The starting design was a 91-residue minibinder whose helices and trailing loop lay against its target, the PTS IIA-like nitrogen-regulatory protein PtsN. All structures and binding outcomes here rest on computed predictions, not measurements.

Target sequence: MILKPEAVRVLSAASSKKRLFHELGGIAELAYGVKQSLAVDALQERESLGPTGVGNGVALPHARLEGLDQVVGALVLLEKPIDFDAVDRQPVDLAFALFAPSDAGVEHLKALALVSRTLRNPAICAKLRANTDPATLYTIVTETQAVQAA

Starting design: DEEERAERELEELYERFERFDERIDDLSEKEIKEILKKLMDEVRDAYEVFIEDIEDEDFRTRLRILYVIVSLEYSAFFGEDPFEFFEWRRR

Modelled complex:
């Protein structure tokens, strides 16, 4: 799984789940060259099947996209938590999105499991939440062995 | 009793999930498929039996979290949802 520095953002203006998905699609387009509209549609389609908010302020949006040759990620810290229909009914301020090739189920699972384990760690979440500099967020995540640096 | 049994069963499911989750890199694709299908079925069955019958909100939240986490890994691996959208949202 690849995470580019430009795929790590701190956002102040994403006030809803729908807005967050639009921002994630934009990040995917900028960093990895996929079409924003296709990324947004894929995230929304997956979310319609069941929430990706896993509790404790964390969401793991994920989808399969054509045109990728490996699993890629995007990390967003929201300065203001949003309602995300998470299963513990807490608002979400940390989202790690994954976009995978259509035929890469093993790699998709490995990436999701790794990110999920990382963000289930309260100490890591506290470090991320304490920093509003995207370069620092990138370093925290890539140094915890959660993701490969680009 | 029912609450004690439910708690023990949830703890066993969490332990099995965590062992699987930590070992994913060491498993073949066939092994992943078999284990993940079994975990998904067992967690779904526990959810259907306990979610309405157990009143403890901490238990209910932990069960929902496990259900969602296993569902995400299932979805990532298989590319499809293991359950119909409306069944789990009703609870």
């Amino acid at each position: 799984m690849i995470l580019k520095p430009e795929a790590v953002r701190v956002l102040s203006a994403a006030s809803s789940k729908k807005r967050l998905f639009h921002e994630l699609g934009g990040i995917a387009e900028l960093a990895y060259g996929v079409k924003q509209s296709l990324a947004v549609d894929a995230l929304q389609e997956r979310e319609s099947l069941g929430p990706t908010g896993v509790g404790n302020g964390v969401a793991l949006p994920h989808a399969r996209l054509e045109g990728l040759d490996q699993v890629v990620g995007a990390l967003v810290l929201l300065e203001k938590p949003i309602d995300f229909d998470a299963v513990d009914r807490q608002p979400v301020d940390l989202a790690f999105a994954l976009f995978a090739p259509s035929d890469a189920g093993v790699e998709h699972l490995k990436a999701l499991a790794l990110v999920s384990r990382t963000l289930r760690n309260p100490a890591i979440c506290a470090k991320l939440r304490a920093n509003t500099d995207p370069a620092t967020l990138y370093t925290i995540v890539t140094e915890t062995q959660a993701v490969q640096a680009a | 009793d029912e609450e004690e049994r439910a708690e023990r069963e949830l703890e066993e499911l969490y332990e099995r999930f965590e062992r699987f989750d930590e070992r994913i890199d060491d498993l073949s694709e066939k092994e992943i498929k078999e284990i993940l299908k079994k975990l998904m079925d067992e967690v779904r069955d526990a959810y259907e039996v306990f979610i309405e019958d157990i009143e403890d909100e901490d238990f209910r939240t932990r069960l929902r979290i496990l259900y969602v986490i296993v569902s995400l890994e299932y979805s990532a691996f298989f590319g499809e949802d293991p359950f119909e959208f409306f069944e789990w949202r009703r609870r």

The binder's third helix supplied most of the interface, running from target Val87 past Val54 and His62 to Leu109. On its first helix, Asp21 formed salt bridges with target Arg117 and Arg120, while its trailing loop covered target Leu49 and Pro51. This design was the first lead, and each candidate added swaps to the current lead.

## Candidate 1

Where I65S+E73I+F77W was made, predicted affinity fell steeply. Binder Ser65 only grazed target Val87, against which isoleucine had packed. Binder Ile73 and Trp77 kept their predecessors' packing, but position 77 lost its backbone hydrogen bond to target Arg64. Either loss may have mattered, though simultaneous swaps cannot be judged separately.

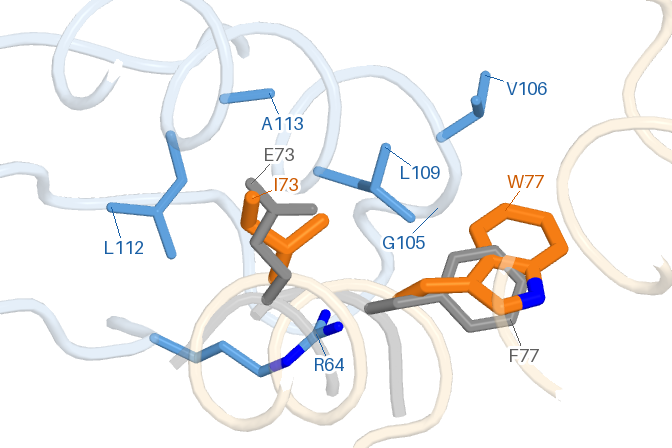
F77W and E73I are shown near target Arg64, Val106, Leu109 and Ala113, with old side chains gray, new ones orange and target residues blue. These views use one predicted model apiece and draw its polar contacts as dashes; the discussion ignores those that don't recur across predictions.

## Candidate 2

One would expect D21T+L36V+I65F to bind far more weakly than the current lead. Neutral Thr21 rested on target Ala113 and gave up the salt bridges to Arg117 and Arg120, although binder Glu18 took them over. Binder Phe65 packed against target Val54 instead of Val87. The replacement contacts seem to have been poor substitutes.

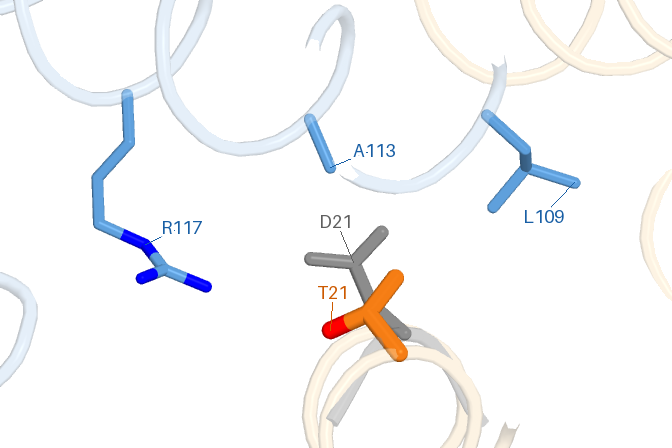
D21T is shown near target Leu109, Ala113 and Arg117, with the old binder laid onto the new pose.

## Candidate 3

In models of the complex, D21A+I65A+L72K bound far less favorably than the current lead. The two alanines shed the binder's Asp21 salt bridges and most of its Ile65 packing. Binder Lys72 lost leucine's contacts with target Val54 and Leu60 and put a positive charge near target Arg46, probably a repulsive pairing.

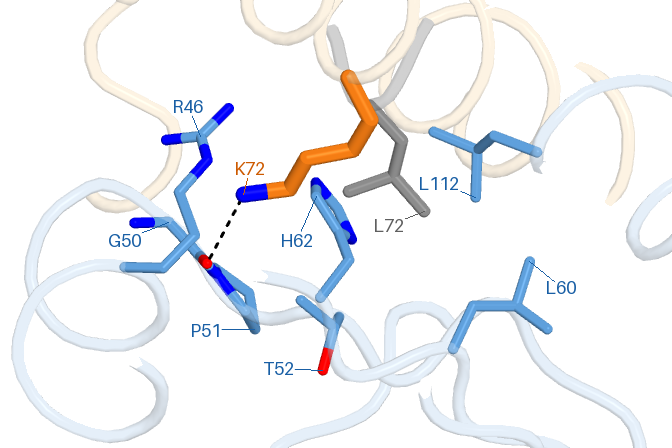
L72K is shown among target Arg46, Thr52, Leu60 and His62.

## Candidate 4

With E29Q+I69M+F77M in the binder, predicted binding went down. Binder Gln29 still touched target Val106, while Met69 left target Val54 for Arg120. Binder Met77 covered the same patch as phenylalanine but, like tryptophan, lost the backbone hydrogen bond to target Arg64. Keeping the same hydrophobic neighbors had not preserved the backbone's fit.

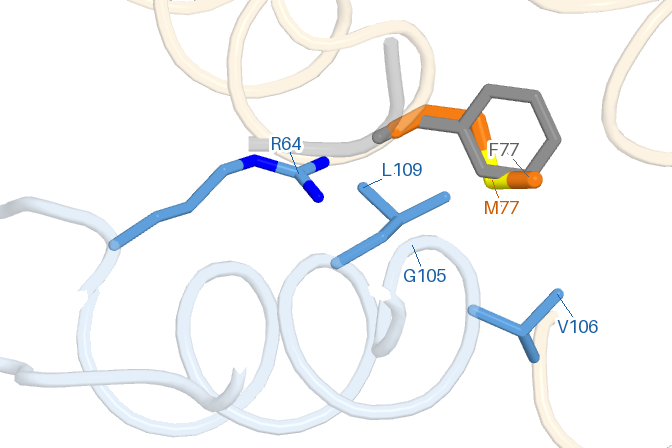
F77M is shown beside target Arg64, Gly105, Val106 and Leu109.

## Candidate 5

For E29K+E73A+G79L, the prediction was weaker binding than the current lead's. Binder Lys29 stayed on target Val106, and Leu79 gained a backbone hydrogen bond to target Arg64 as binder Ala76 lost its own. Binder Ala73 lacked glutamate's packing against target Leu109 and Ala113, a reminder that charged side chains also pack through their carbon atoms.

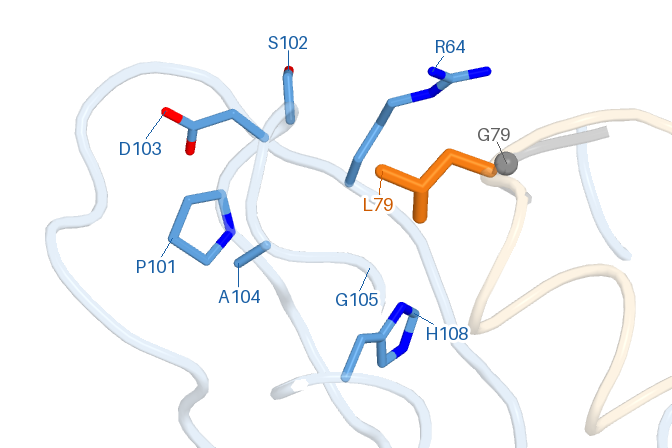
G79L is shown near target Arg64, Ser102 and His108.

## Candidate 6

Where V68A+L72G+E80N was made, predicted affinity climbed, and this candidate became the current lead. Binder Gly72 traded leucine's broad packing for a backbone hydrogen bond to target His62, while Ala68 kept target Val87 and released Val54. The smaller side chains may have let the helix settle more comfortably. Binder Asn80 packed against target Arg46 and Leu49, where glutamate had found no lasting contact.

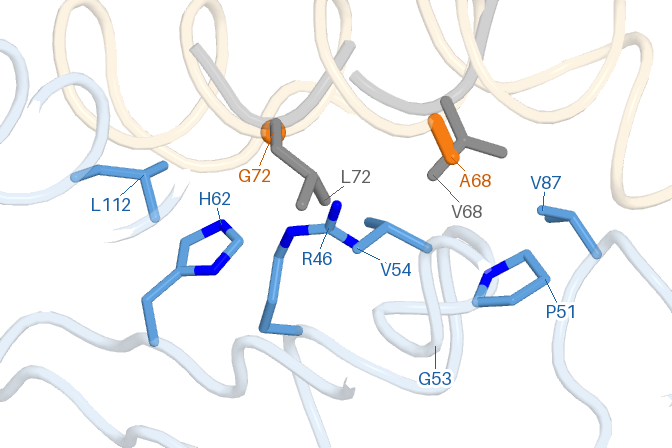
L72G and V68A are shown with target Arg46, Val54, His62 and Val87.

## Candidate 7

D25N+E57L+N80D would be expected to bind much more weakly than the current lead. Beforehand, binder Asp25 had grazed target Lys110, Glu57 had paired with target Arg89, and Asn80 had rested on target Arg46 and Leu49. The variant could not be placed reliably, so there were no new contacts to explain the result.

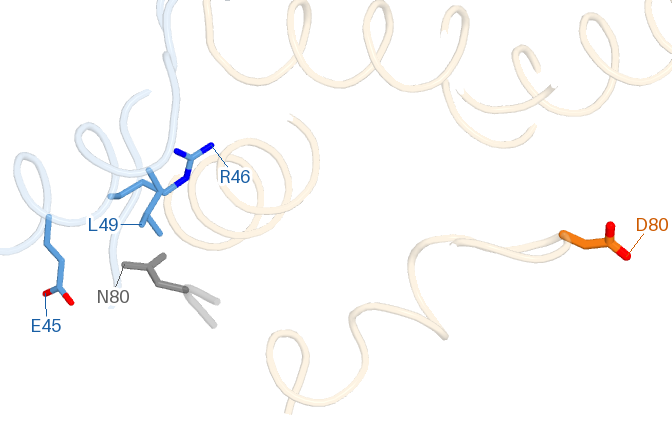
N80D is shown near target Glu45, Arg46 and Leu49, with the variant laid onto the earlier design's pose.

## Candidate 8

In the modelled complex, D25N+F83A+W88F bound about as favorably as the current lead, which was kept. Binder position 25 still only brushed target Lys110, and position 83 stayed clear of the interface. Binder Phe88 retained tryptophan's packing against target Pro51 and Val87, suggesting that a smaller ring sufficed. D25N now looked unlikely to explain the previous drop alone.

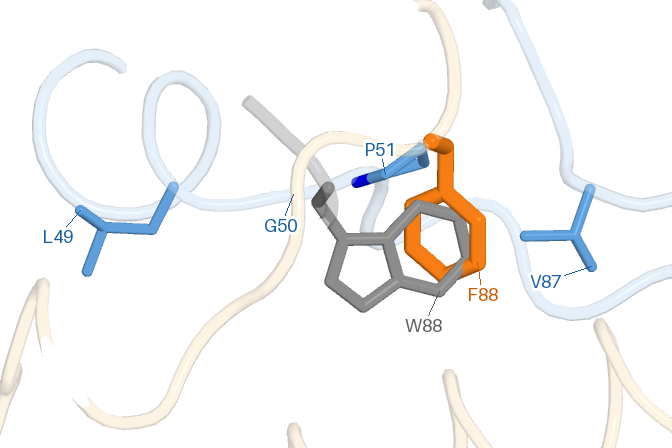
W88F is shown beside target Gly50, Pro51 and Val87.

## Candidate 9

Making E29R+A68L+F85L sent predicted binding sharply down. Binder Arg29 stayed on target Val106, and Leu85 kept target Leu49 but lost Arg46. Binder Leu68 added contact with target Pro51, yet further along the helix Gly72, Glu73 and Phe77 each lost an interaction. Bulk at position 68 may have propped the helix away from the surface.

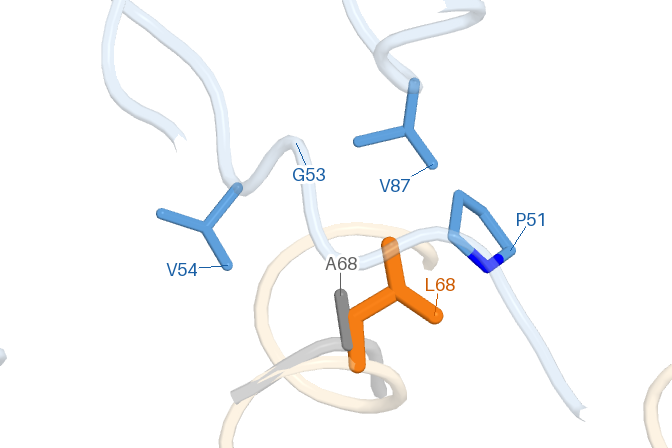
A68L is shown among target Pro51, Gly53, Val54 and Val87.

## Candidate 10

For S75G+N80M+F85G, the computed verdict was roughly unchanged binding, so the current lead stayed. None of the new residues touched the target steadily, but binder Phe83 moved onto target Leu49, perhaps standing in for Asn80 and Phe85. The hydrogen bond from binder Gly72 to target His62 also vanished, suggesting that it was not essential.

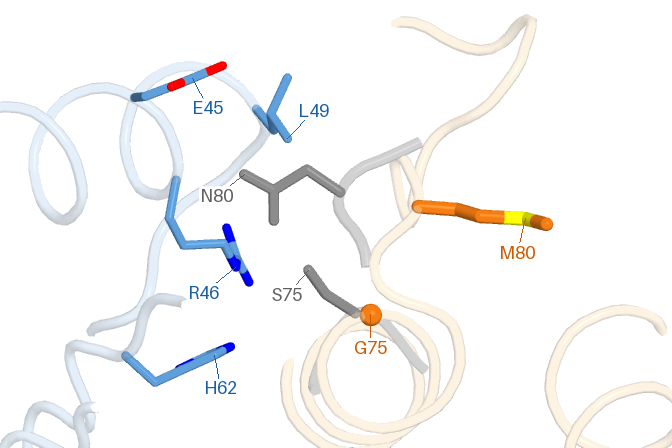
N80M and S75G are shown near target Arg46, Leu49 and His62.

## Candidate 11

Where D25N+E73M+A76I was made, predicted affinity dropped a long way. Binder Asn25 remained peripheral, and Met73 lost target Leu112. Binder Ile76 touched much more than alanine had, including target His62, Leu109 and Leu112, but the backbone hydrogen bonds of binder Gly72 and Phe77 disappeared. The added contacts may have reflected crowding.

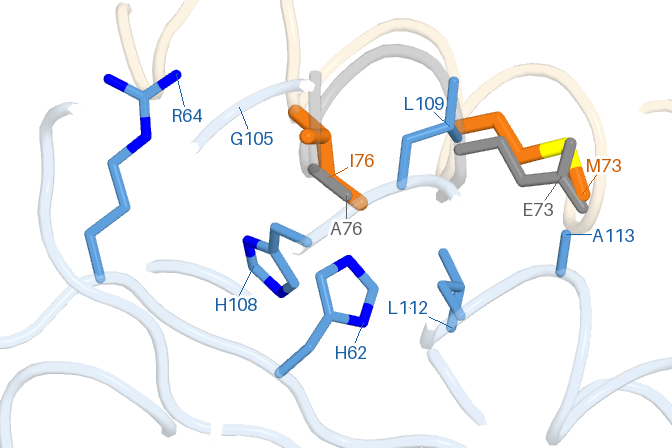
A76I and E73M are shown with target His62, Arg64, His108, Leu109 and Leu112.

## Candidate 12

One would expect F77L+P82A+F85L to bind about as tightly as the current lead, and it was not carried forward. Binder Leu77 kept its hold on target Val106 and Leu109 and, unlike tryptophan or methionine, the backbone hydrogen bond to target Arg64. Binder Ala82 let go of target Leu49, which Leu85 still covered. The salt bridge from binder Glu57 was lost without evident cost.

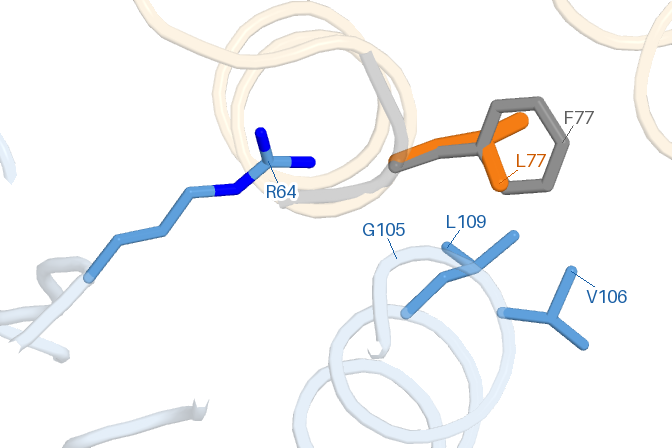
F77L is shown beside target Arg64, Val106 and Leu109.

## Candidate 13

Modelled with the target, F20Y+D25N+R64E bound about as well as the current lead, which again stayed. Binder positions 20 and 25 made only glancing contact before and after. Binder Glu64 kept arginine's packing against target Val87 and removed a like-charge pairing with target Arg89, so that apparent repulsion had probably cost little.

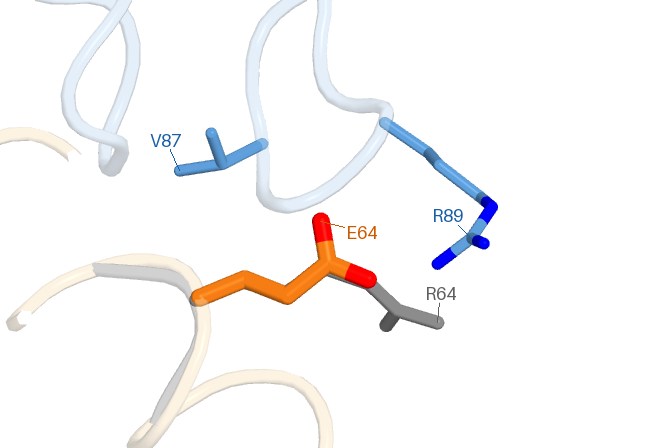
R64E is shown next to target Val87 and Arg89.

## Candidate 14

With I24L+S71H+R91N in the binder, predicted binding went up, making this the current lead. Where serine had only brushed target Arg46, binder His71 hydrogen-bonded to it and packed against Leu49. Binder Phe86 also gained a backbone-to-backbone hydrogen bond with that leucine. Binder Leu24 reached target Lys110 as well as Leu109, while position 91 stayed out of contact. His71 and Leu24 were thus the likelier contributors, though neither was tested alone.

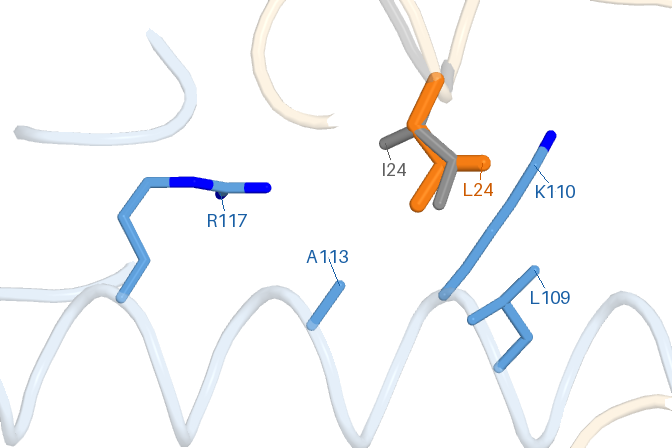
I24L is shown with target Leu109, Lys110, Ala113 and Arg117.

## Candidate 15

For R64D+H71L+N80Y, the prediction was weaker binding than the current lead's. Binder Asp64 still lay against target Val87, but Tyr80 lost target Leu49. Binder Leu71 could not reproduce histidine's hydrogen bond to target Arg46, and Phe86 lost its backbone bond too. This suggested that His71 helped to seat the trailing loop.

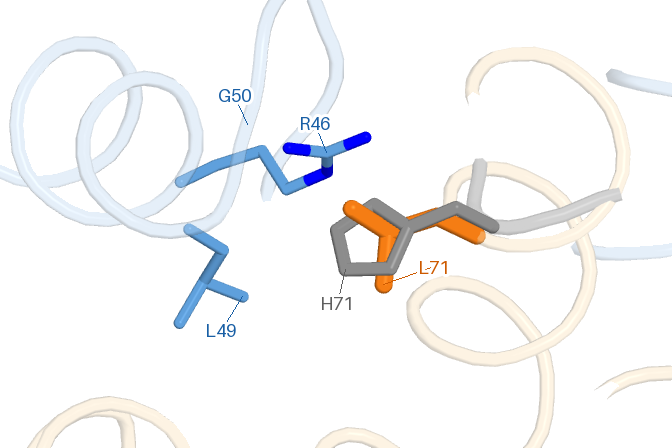
H71L is shown near target Arg46, Leu49 and Gly50.

## Candidate 16

Where L36N+G79L+F85M was made, predicted affinity plunged. Binder Asn36 and Leu79 lost their predecessors' faint contacts with target Leu109 and Arg64, while Met85 stayed on target Leu49. The whole binder shifted, undoing its His71 interactions. A polar residue at position 36 might have disturbed the binder's own core, but the contacts did not establish the cause.

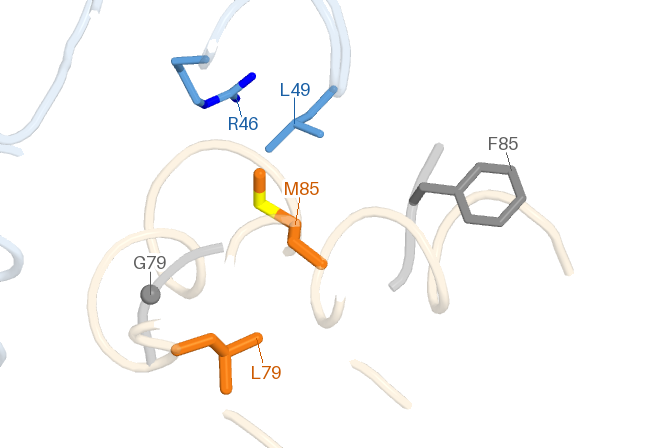
F85M and G79L are shown with target Arg46 and Leu49, the old binder laid onto the new pose.

## The resulting design

Candidate 14 was predicted to be the best overall, carrying V68A+L72G+E80N and I24L+S71H+R91N. Its interface was modelled with confidence, and its computed binding surpassed that of the start.

Final design: DEEERAERELEELYERFERFDERLDDLSEKEIKEILKKLMDEVRDAYEVFIEDIEDEDFRTRLRILYAIVHGEYSAFFGNDPFEFFEWRRN

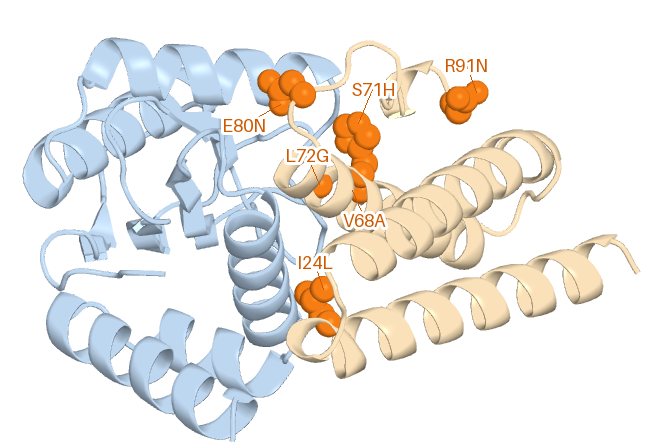
The whole final complex is shown with the target pale blue, the binder pale orange and side chains that differ from the start as orange spheres.

## What the predictions favor

The predictions favor a closely seated third helix, with small binder residues at Ala68, Gly72 and Ala76. Around them, they favor hydrophobic Ile65 and Ile69 against target Val87 and Val54, Glu73 against target Leu109 and Ala113, and phenylalanine or leucine at binder position 77, keeping the backbone bond to target Arg64.

At the edges, they favor acidic Asp21 facing target Arg117 and Arg120, an aliphatic residue such as Leu24 on target Leu109, and hydrogen-bonding His71 beside target Arg46. The binder's trailing loop tolerated several swaps that left target Leu49 and Pro51 covered.

The predictions disfavored candidates with bulk at binder positions 68 or 76, lysine at 72, leucine at 79, or replacements for Asp21, Ile65 or Glu73. Because every swap came with others, each of these preferences remains an inference.